Mutating a minibinder against a MYM-type domain-containing protein

The target is a MYM-type domain-containing protein from a marine sediment metagenome, possibly just one domain of it.

Target sequence: MTYCAWCGKDVKNHPKTWLWVDDNFNIITTYKGTRIPFCSEECKEQWKNTRWVDQCIVCGKTIKSEAPGNKEITRIINRYGIENKIIFYACADHKDRTEEIDSLIEEALEDICEAGIPQET

Starting binder: HKSSKELVKEMEDVMRKLARRDLKLYIFLKILIARARKAEGSILKQGVILKHAKEIIQKTLPLSDKDVKKFLSLFKQFLKAVEEELRQ

Structure prediction before any mutation:
């Protein structure tokens, strides 16, 4: 199954249009890059007009964080009087992996808490 | 003189390469940067934060790894930039 990289619509392995990107997520000609599929030219143009990227928390691929097809996962961490808001993303392909997403985030949060926070002395 | 915001972008470029090798490390590094951006880096001693980052990273990848080295270099610069920005 193939999902539009912007809106998340299933394109059933027949994207209407696409882009190629290199390892730094720069748009390139078709050679040795990754193909980014879209259901429409409108979705492709919206994707091109956004700049912020992130990694899918499930598969690690680079995605446009603003794409409405992503699942956005917000965590608020309250430790030692400091509140941190952290936003993770899952691509359309993996947005339903809720238990895996939660487990990965909780494991990483435990590792940071176990690293210790200096006490004021 | 790069700003803390510019350094986050450079770290994210390296982190994309690391995510393809170890996604769990990417998740950890994303959390680490978020905590450091909110003045936590300037409240906590930079050396302690950097040491903790190294300890956690080396559980998954060797510190001799060139992408790890590049990330840690940028992270050190980032902590310094955050501290300087908070003093103003």
């Amino acid at each position: 199954m193939t999902y539009c990289a912007w809106c998340g619509k299933d394109v059933k392995n027949h994207p209407k249009t696409w882009l190629w990107v290199d390892d730094n997520f720069n748009i390139i000609t078709t050679y040795k890059g990754t193909r980014i599929p879209f259901c429409s030219e409108e979705c492709k143009e919206q994707w091109k007009n956004t700049r912020w990227v992130d990694q899918c928390i499930v598969c690690g691929k680079t995605i446009k964080s603003e794409a409405p097809g992503n699942k956005e996962i917000t965590r608020i961490i309250n430790r030692y009087g400091i509140e941190n808001k952290i936003i993770f993303y899952a691509c359309a392909d993996h947005k339903d992996r809720t238990e895996e997403i939660d487990s990965l985030i909780e494991e990483a949060l435990e590792d940071i808490c176990e690293a210790g926070i200096p006490q004021e002395t | 003189h790069k700003s803390s915001k510019e350094l986050v972008k450079e770290m994210e470029d390296v982190m994309r390469k690391l995510a393809r090798r170890d996604l769990k490390l990417y998740i950890f590094l994303k959390i680490l940067i978020a905590r450091a951006r909110k003045a936590e880096g300037s409240i906590l001693k930079q050396g302690v934060i950097l040491k903790h980052a190294k300890e956690i990273i080396q559980k998954t990848l060797p510190l001799s790894d060139k992408d790890v080295k590049k990330f840690l270099s940028l992270f050190k610069q980032f902590l310094k930039a955050v501290e300087e920005e908070l003093r103003q």

All structures and outcomes here come from computed predictions, and no affinity has been measured.

What does p.Ile43Leu do in the binder's third helix, where Ile43 grazes the target's Ile82? Predicted affinity holds level, and the starting design remains the parent. Leu43 makes no lasting contact, so this position probably contributes little.

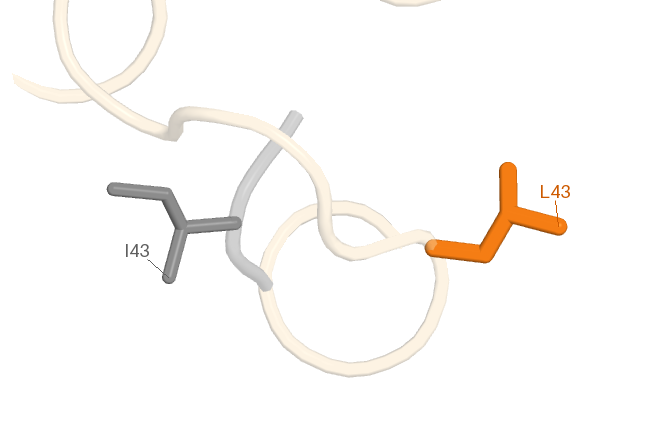
Close-up of p.Ile43Leu, the old binder laid onto the new pose, with old side chains gray, new ones orange and target residues blue, though none is near enough to draw here. Each close-up shows one of several predicted models, with close polar atoms joined by dashes; the description keeps to bonds found in a majority of the models.

And p.Leu44Pro next door, where the leucine rests against the target's Pro118? The calculation sees little difference, and the parent stays. Pro44 lets go of the target, which suggests that the contact is dispensable.

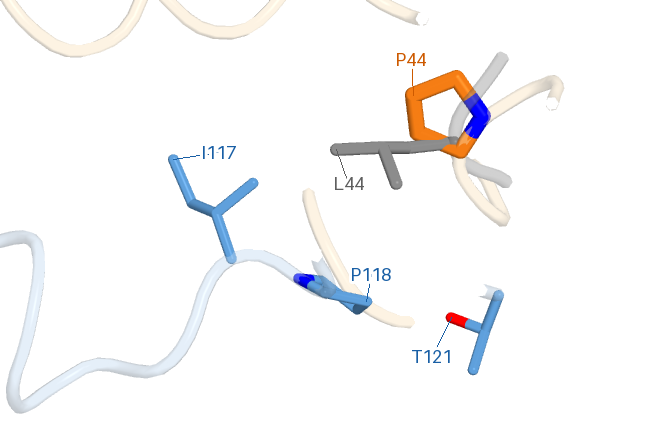
p.Leu44Pro with the target's Ile117, Pro118 and Thr121.

How does p.Tyr26His fare in the second helix, where the tyrosine hydrogen-bonds to the target's Asp54 and lies against its Gln55? It comes out behind in the prediction and is dropped. The binder cannot be placed reliably, so contacts offer no explanation, but histidine's smaller, more polar ring may cover this spot less well.

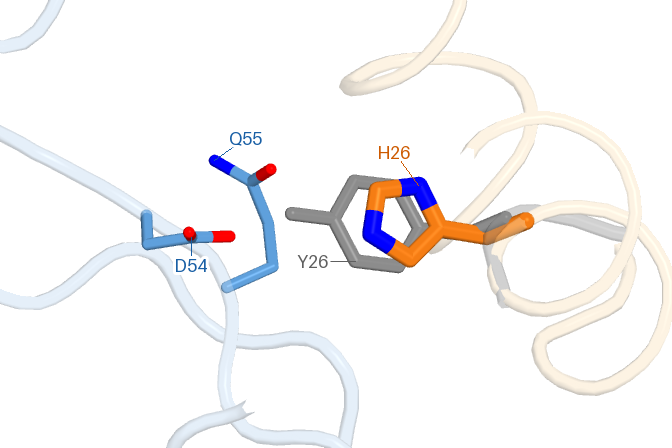
p.Tyr26His with the target's Asp54 and Gln55.

What about p.Leu23Pro, p.Ala34Pro and p.His52Glu together, replacing residues that touch the target's Gly60, Ile86 and Ala115, respectively? The calculation disfavors the set, and the parent stays. No dependable binding arrangement emerges. Prolines may disturb the second helix, since they lack the backbone hydrogen that helices rely on, though no single mutation can be blamed.

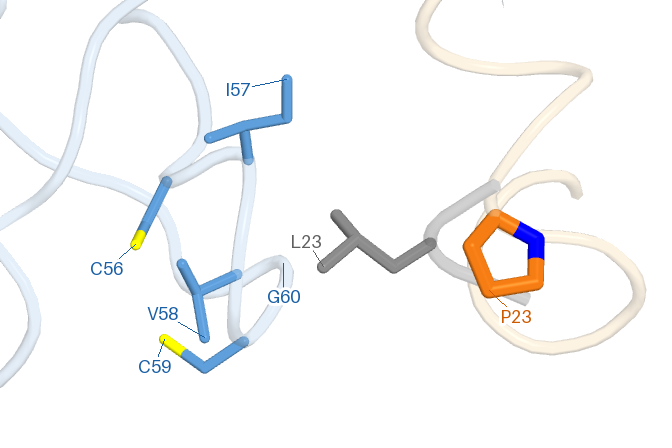
p.Leu23Pro with the target's Cys56 through Gly60.

What follows from p.Arg16Leu, p.Ile27Tyr and p.His52Ala? On the target, Arg16 meets Gln55 and Thr62, Ile27 nestles against Ile57, Phe88 and Ala108, and His52 touches Ala115. The variant is expected to be a weaker binder and is set aside. Its placement is uncertain. A bulky tyrosine might fit poorly in the hydrophobic site around position 27, but either companion could also be responsible.

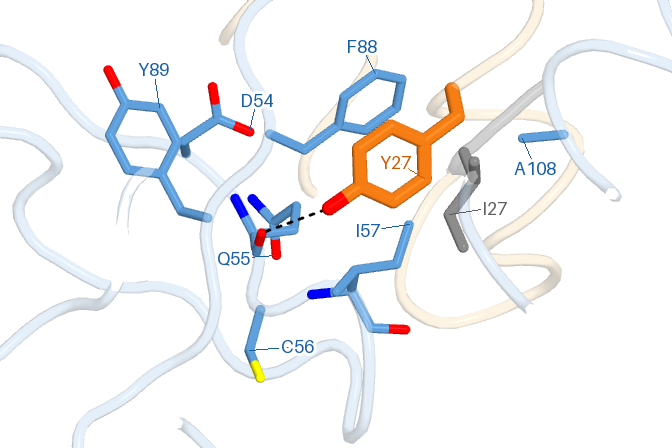
p.Ile27Tyr with target residues including Ile57, Phe88 and Ala108.

What happens with p.Phe28Lys, at a second-helix residue that leans on the target's Ile112? Predicted affinity rises sharply, and this becomes the parent. Lys28 lies along the target's Ala108, Asp111 and Ile112 and forms a salt bridge with Asp111. The binder's Leu32 and His52 also reach Ile112, while its Ala19 loosens from the target's Gln55. Lysine probably suits this border because its carbon chain covers hydrophobic surface while its tip pairs with an acid.

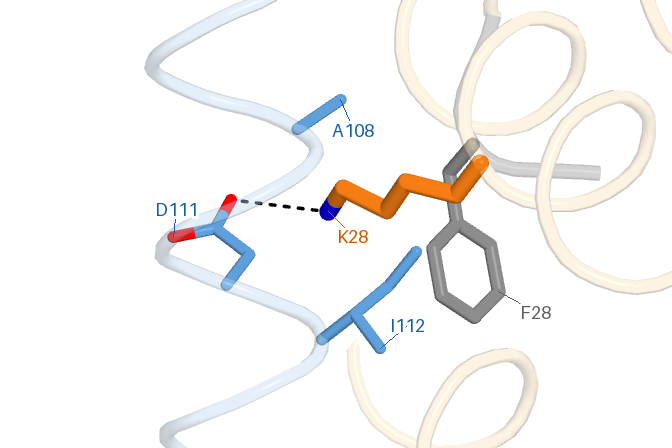
p.Phe28Lys with the target's Ala108, Asp111 and Ile112.

How does the new parent take p.Arg16Val, p.Lys30Arg and p.Ile31Leu? Arg16 touches the target's Gln55 and Thr62. Lys30 forms a salt bridge with its Asp54, hydrogen-bonds to its Ile87 backbone and lies on its Phe88, while Ile31 sits among its Ile86, Phe88, Ala108, Leu109 and Ile112. The trio comes out far behind in the prediction and is discarded. No trustworthy complex results. The mutations at 30 and 31 preserve chemistry, so exact shape may matter there, although losing Arg16 could contribute.

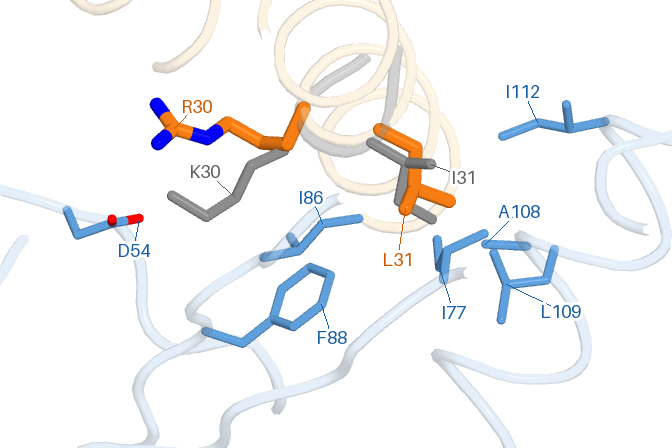
p.Ile31Leu and p.Lys30Arg laid onto the parent's pose, with target residues including Asp54, Ile86, Phe88 and Ile112.

What of p.Tyr26Phe, p.Arg35Phe and p.Leu44Arg? Tyr26 still engages the target's Asp54 and Gln55, Arg35 sits near its similarly charged Arg79, and Leu44 now has no regular partner. The combination is predicted to boost binding and becomes the parent. The binder settles differently, with Phe35 against the target's Ile77, Arg79, Tyr80, Ile82, Asn84 and Ile86. Phe26 keeps Gln55 but gives up the hydrogen bond, and Arg44 stays free. The binder's Leu32 gains the target's Tyr80, and its Ile27 trades Phe88 for Leu104. Replacing charge repulsion with a well-surrounded ring is a plausible reason, though this round does not isolate it.

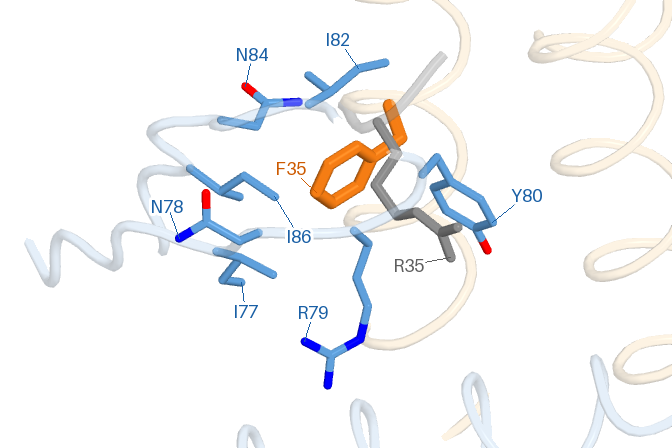
p.Arg35Phe with target residues including Ile77, Arg79, Tyr80, Ile82 and Ile86.

What does p.Ala19Ile do in the first helix, where the alanine only brushes the target's Gln55? Predicted affinity is essentially unchanged, so the parent stays. Ile19 merely brushes Gln55 too, and its extra bulk apparently finds nothing to fill.

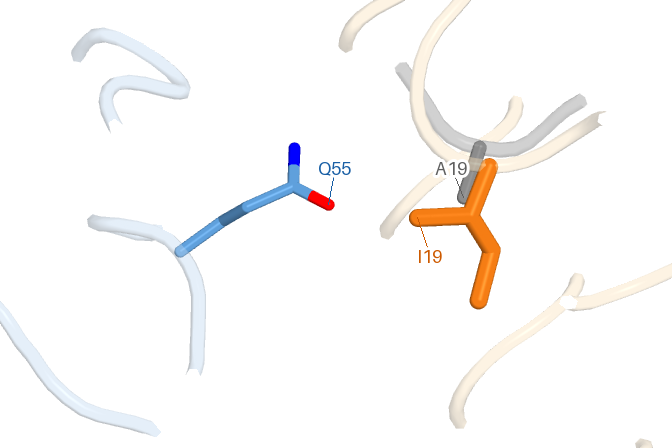
p.Ala19Ile with the target's Gln55.

How do p.Arg20Gln, p.Ile27His and p.Ala34Arg fare together? On the target, Arg20 skims Asp23, Gln55 and Thr62, Ile27 contacts Ile57, Leu104 and Ala108, and Ala34 touches Ile86 while its backbone hydrogen-bonds to Asn84. Predicted affinity falls, and the set is dropped. Gln20 is disengaged, and Arg34 keeps the alanine's contacts. His27 meets the target's Gln55 and Ile57 but no longer Leu104 or Ala108. A polar ring in this hydrophobic site is a likely, unproven, cause.

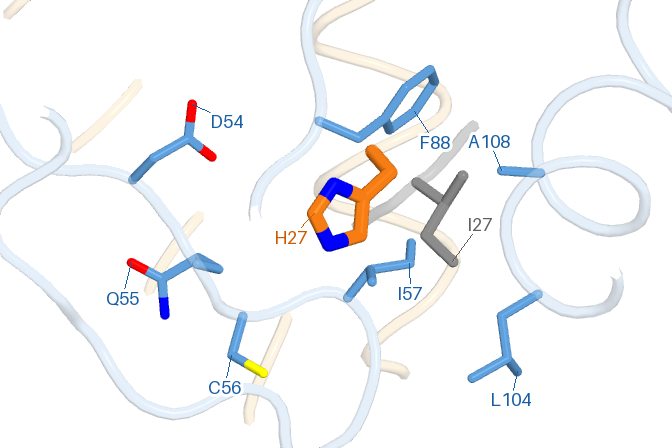
p.Ile27His with target residues including Gln55, Ile57, Leu104 and Ala108.

What about p.Leu23Arg, p.Phe35His and p.His52Arg? Leu23 touches the target's Cys59, Phe35 fills the patch around its Ile77 and Ile82, and His52 hydrogen-bonds to its Tyr80 and touches its Gly116. The prediction is roughly a tie, leaving the parent in place. Arg23 adds a salt bridge to the target's Glu100 and a hydrogen bond to its Val58 backbone. His35 keeps most of the patch and bonds to the Ile77 and Ile82 backbones, while Arg52 switches to the target backbone at Asp111 and Ile112. New polar bonds may offset lost packing.

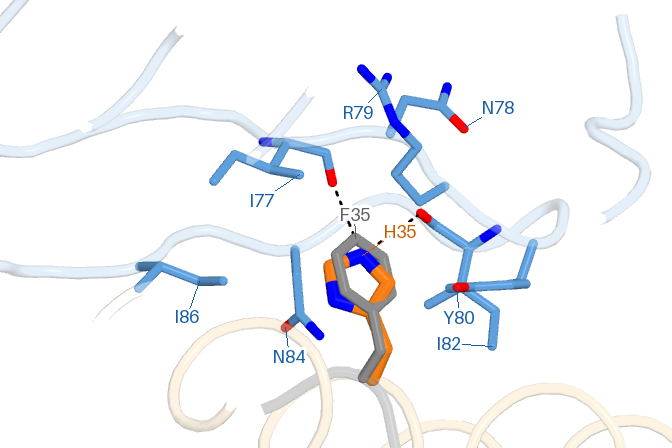
p.Phe35His with target residues including Ile77, Arg79, Tyr80, Ile82 and Asn84.

What comes of p.Ala39His, at a second-helix residue that just reaches the target's Ile82? The calculation strongly disfavors it, and it is discarded. His39 still only grazes Ile82, but the binder's Leu32 loses the target's Tyr80 and Ile112, and its Ile27 loses Leu104. The larger side chain may unsettle the helix's position, though its own contacts do not explain the drop.

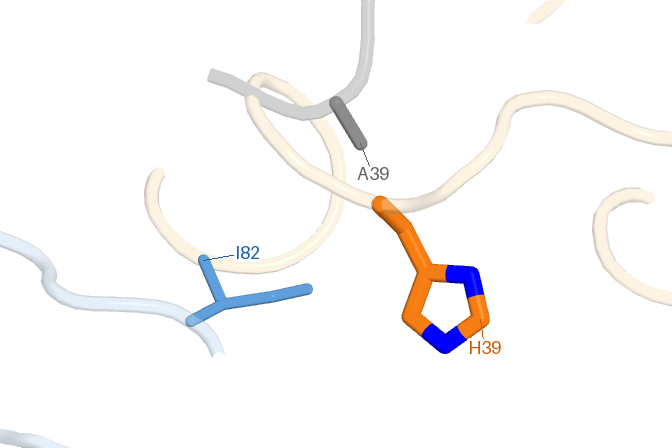
p.Ala39His with the target's Ile82.

And p.Ala19Lys, returning to the alanine at the fringe of the target's Gln55? This is expected to be a much weaker binder, so the parent stays. Lys19 contacts the target's Gln55 and Gly60 and hydrogen-bonds to the Gly60 backbone. Meanwhile the binder's Ile27 loses the target's Leu104 and Ala108, and its Lys28 loses Ile112. Since isoleucine is tolerated here, bulk alone seems an unlikely cause, and the new attachment may instead draw the binder away from central contacts.

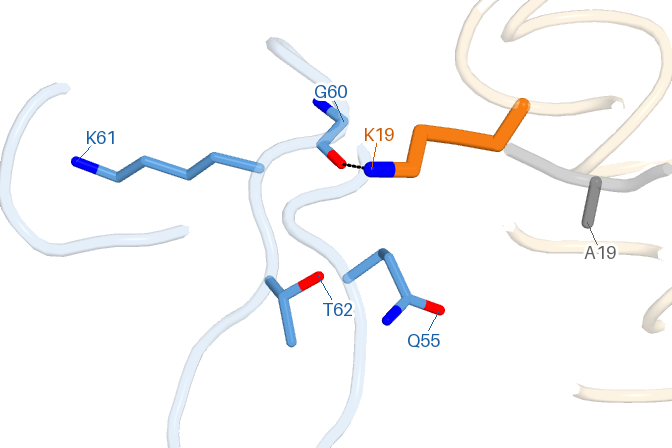
p.Ala19Lys with the target's Gln55, Gly60, Lys61 and Thr62.

How does the parent respond to p.Phe26His, p.Phe35Leu and p.Glu85Tyr? Phe26 lies on the target's Gln55, Phe35 spans its patch from Ile77 to Ile86, and Glu85, in the fourth helix, has no partner. The variant comes out behind in the prediction and is not kept. His26 retains Gln55 and Tyr85 remains unengaged, while Leu35 loses the target's Ile77, Asn84 and Ile86. Leucine may cover too little, but histidine at 26 is already disfavored on its own in the starting design.

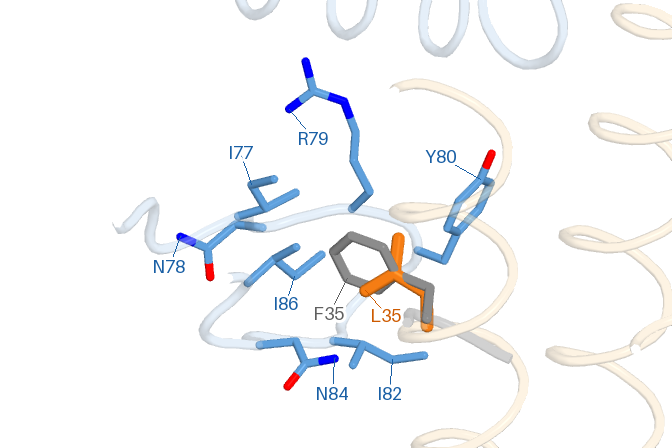
p.Phe35Leu with target residues including Ile77, Arg79, Tyr80, Ile82 and Ile86.

What do p.Leu23Asp, p.Phe26Leu and p.Lys28Ile bring, replacing contacts with the target's Cys59, its Gln55 and its helix around Asp111, respectively? They are predicted to diminish binding and are dropped. Asp23 disengages, and Leu26 still touches Gln55. Ile28 keeps the lysine's packing partners but cannot form the salt bridge. That loss fits the earlier benefit of lysine, although the other mutations may share the cost.

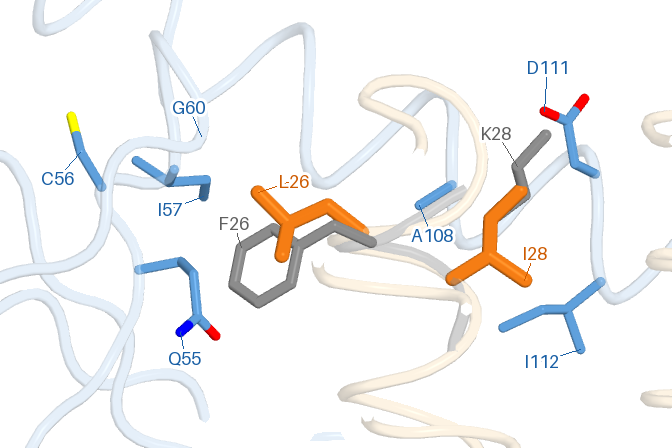
p.Lys28Ile and p.Phe26Leu with target residues including Gln55, Ala108, Asp111 and Ile112.

What about p.Leu23Ala, p.Lys24Asp and p.Lys30Arg? Leu23 touches the target's Cys59, Lys24 pairs with its Glu107, and Lys30 holds its Asp54, Phe88 and Ile87 backbone. Predicted affinity falls steeply, and the parent stays. The binder shifts, leaving Ala23 and Asp24 in only faint contact. Arg30 keeps the Asp54 salt bridge but loses the other interactions. Putting an acid where Glu107 had a positive partner probably hurts, as may arginine's different shape.

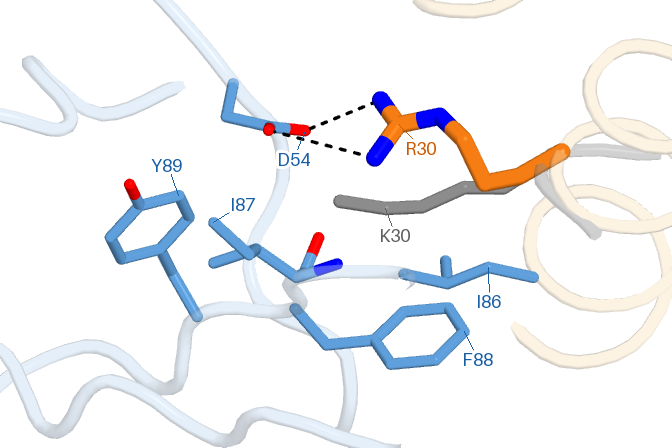
p.Lys30Arg with the target's Asp54 and Ile86 through Tyr89.

What does p.Ile49Gly do in the third helix, where the isoleucine presses against the target's Tyr80? It lands far behind in the prediction and is discarded. Gly49 has no partner, and the binder's Leu32, Ala34 and Phe35 lose contacts with the target's Tyr80, Asn84 and Ile86, respectively. Glycine removes hydrophobic surface and tends to loosen helices, either of which could undermine this side of the interface.

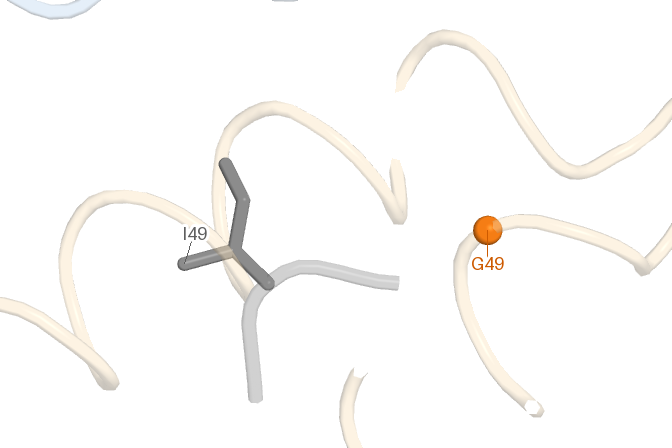
p.Ile49Gly, the old binder laid onto the new pose, with no target residue near enough to draw.

The best design overall carries p.Tyr26Phe, p.Phe28Lys, p.Arg35Phe and p.Leu44Arg. It is expected to be a much stronger binder than the start, and its interface is modelled with confidence.

Final binder: HKSSKELVKEMEDVMRKLARRDLKLFIKLKILIAFARKAEGSIRKQGVILKHAKEIIQKTLPLSDKDVKKFLSLFKQFLKAVEEELRQ

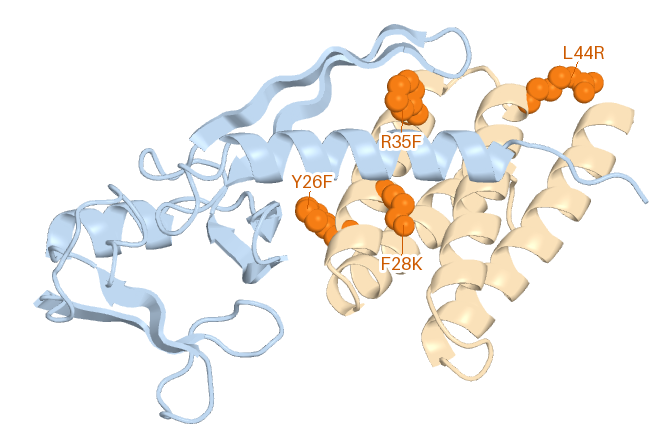
The whole final complex, with the target pale blue, the binder pale orange and side chains that differ from the start as orange spheres.

So what does this target want? The predictions favor a second helix with a hydrophobic center: Ile27 against the target's Ile57, Leu104 and Ala108, Ile31 against its Ile86, Phe88, Leu109 and Ile112, and Leu32 against its Tyr80 and Ile112. Lysines at binder positions 24, 28 and 30 border this center and pair with the target's Glu107, Asp111 and Asp54, with the clearest evidence for Lys28. An aromatic ring at 35 appears to suit the patch beside the target's Arg79, and phenylalanine or tyrosine at 26 covers its Gln55. From the third helix, Ile49 supports the target's Tyr80 alongside Val48 and His52, while positions 43 and 44 seem permissive.

The calculation disfavors lysine at binder position 19, histidine at 26 or 39, and glycine at 49, each tested alone. On weaker evidence from combined mutations, it also argues against prolines in the second helix, acids at 23 or 24, polar rings at 27 and arginine at 30.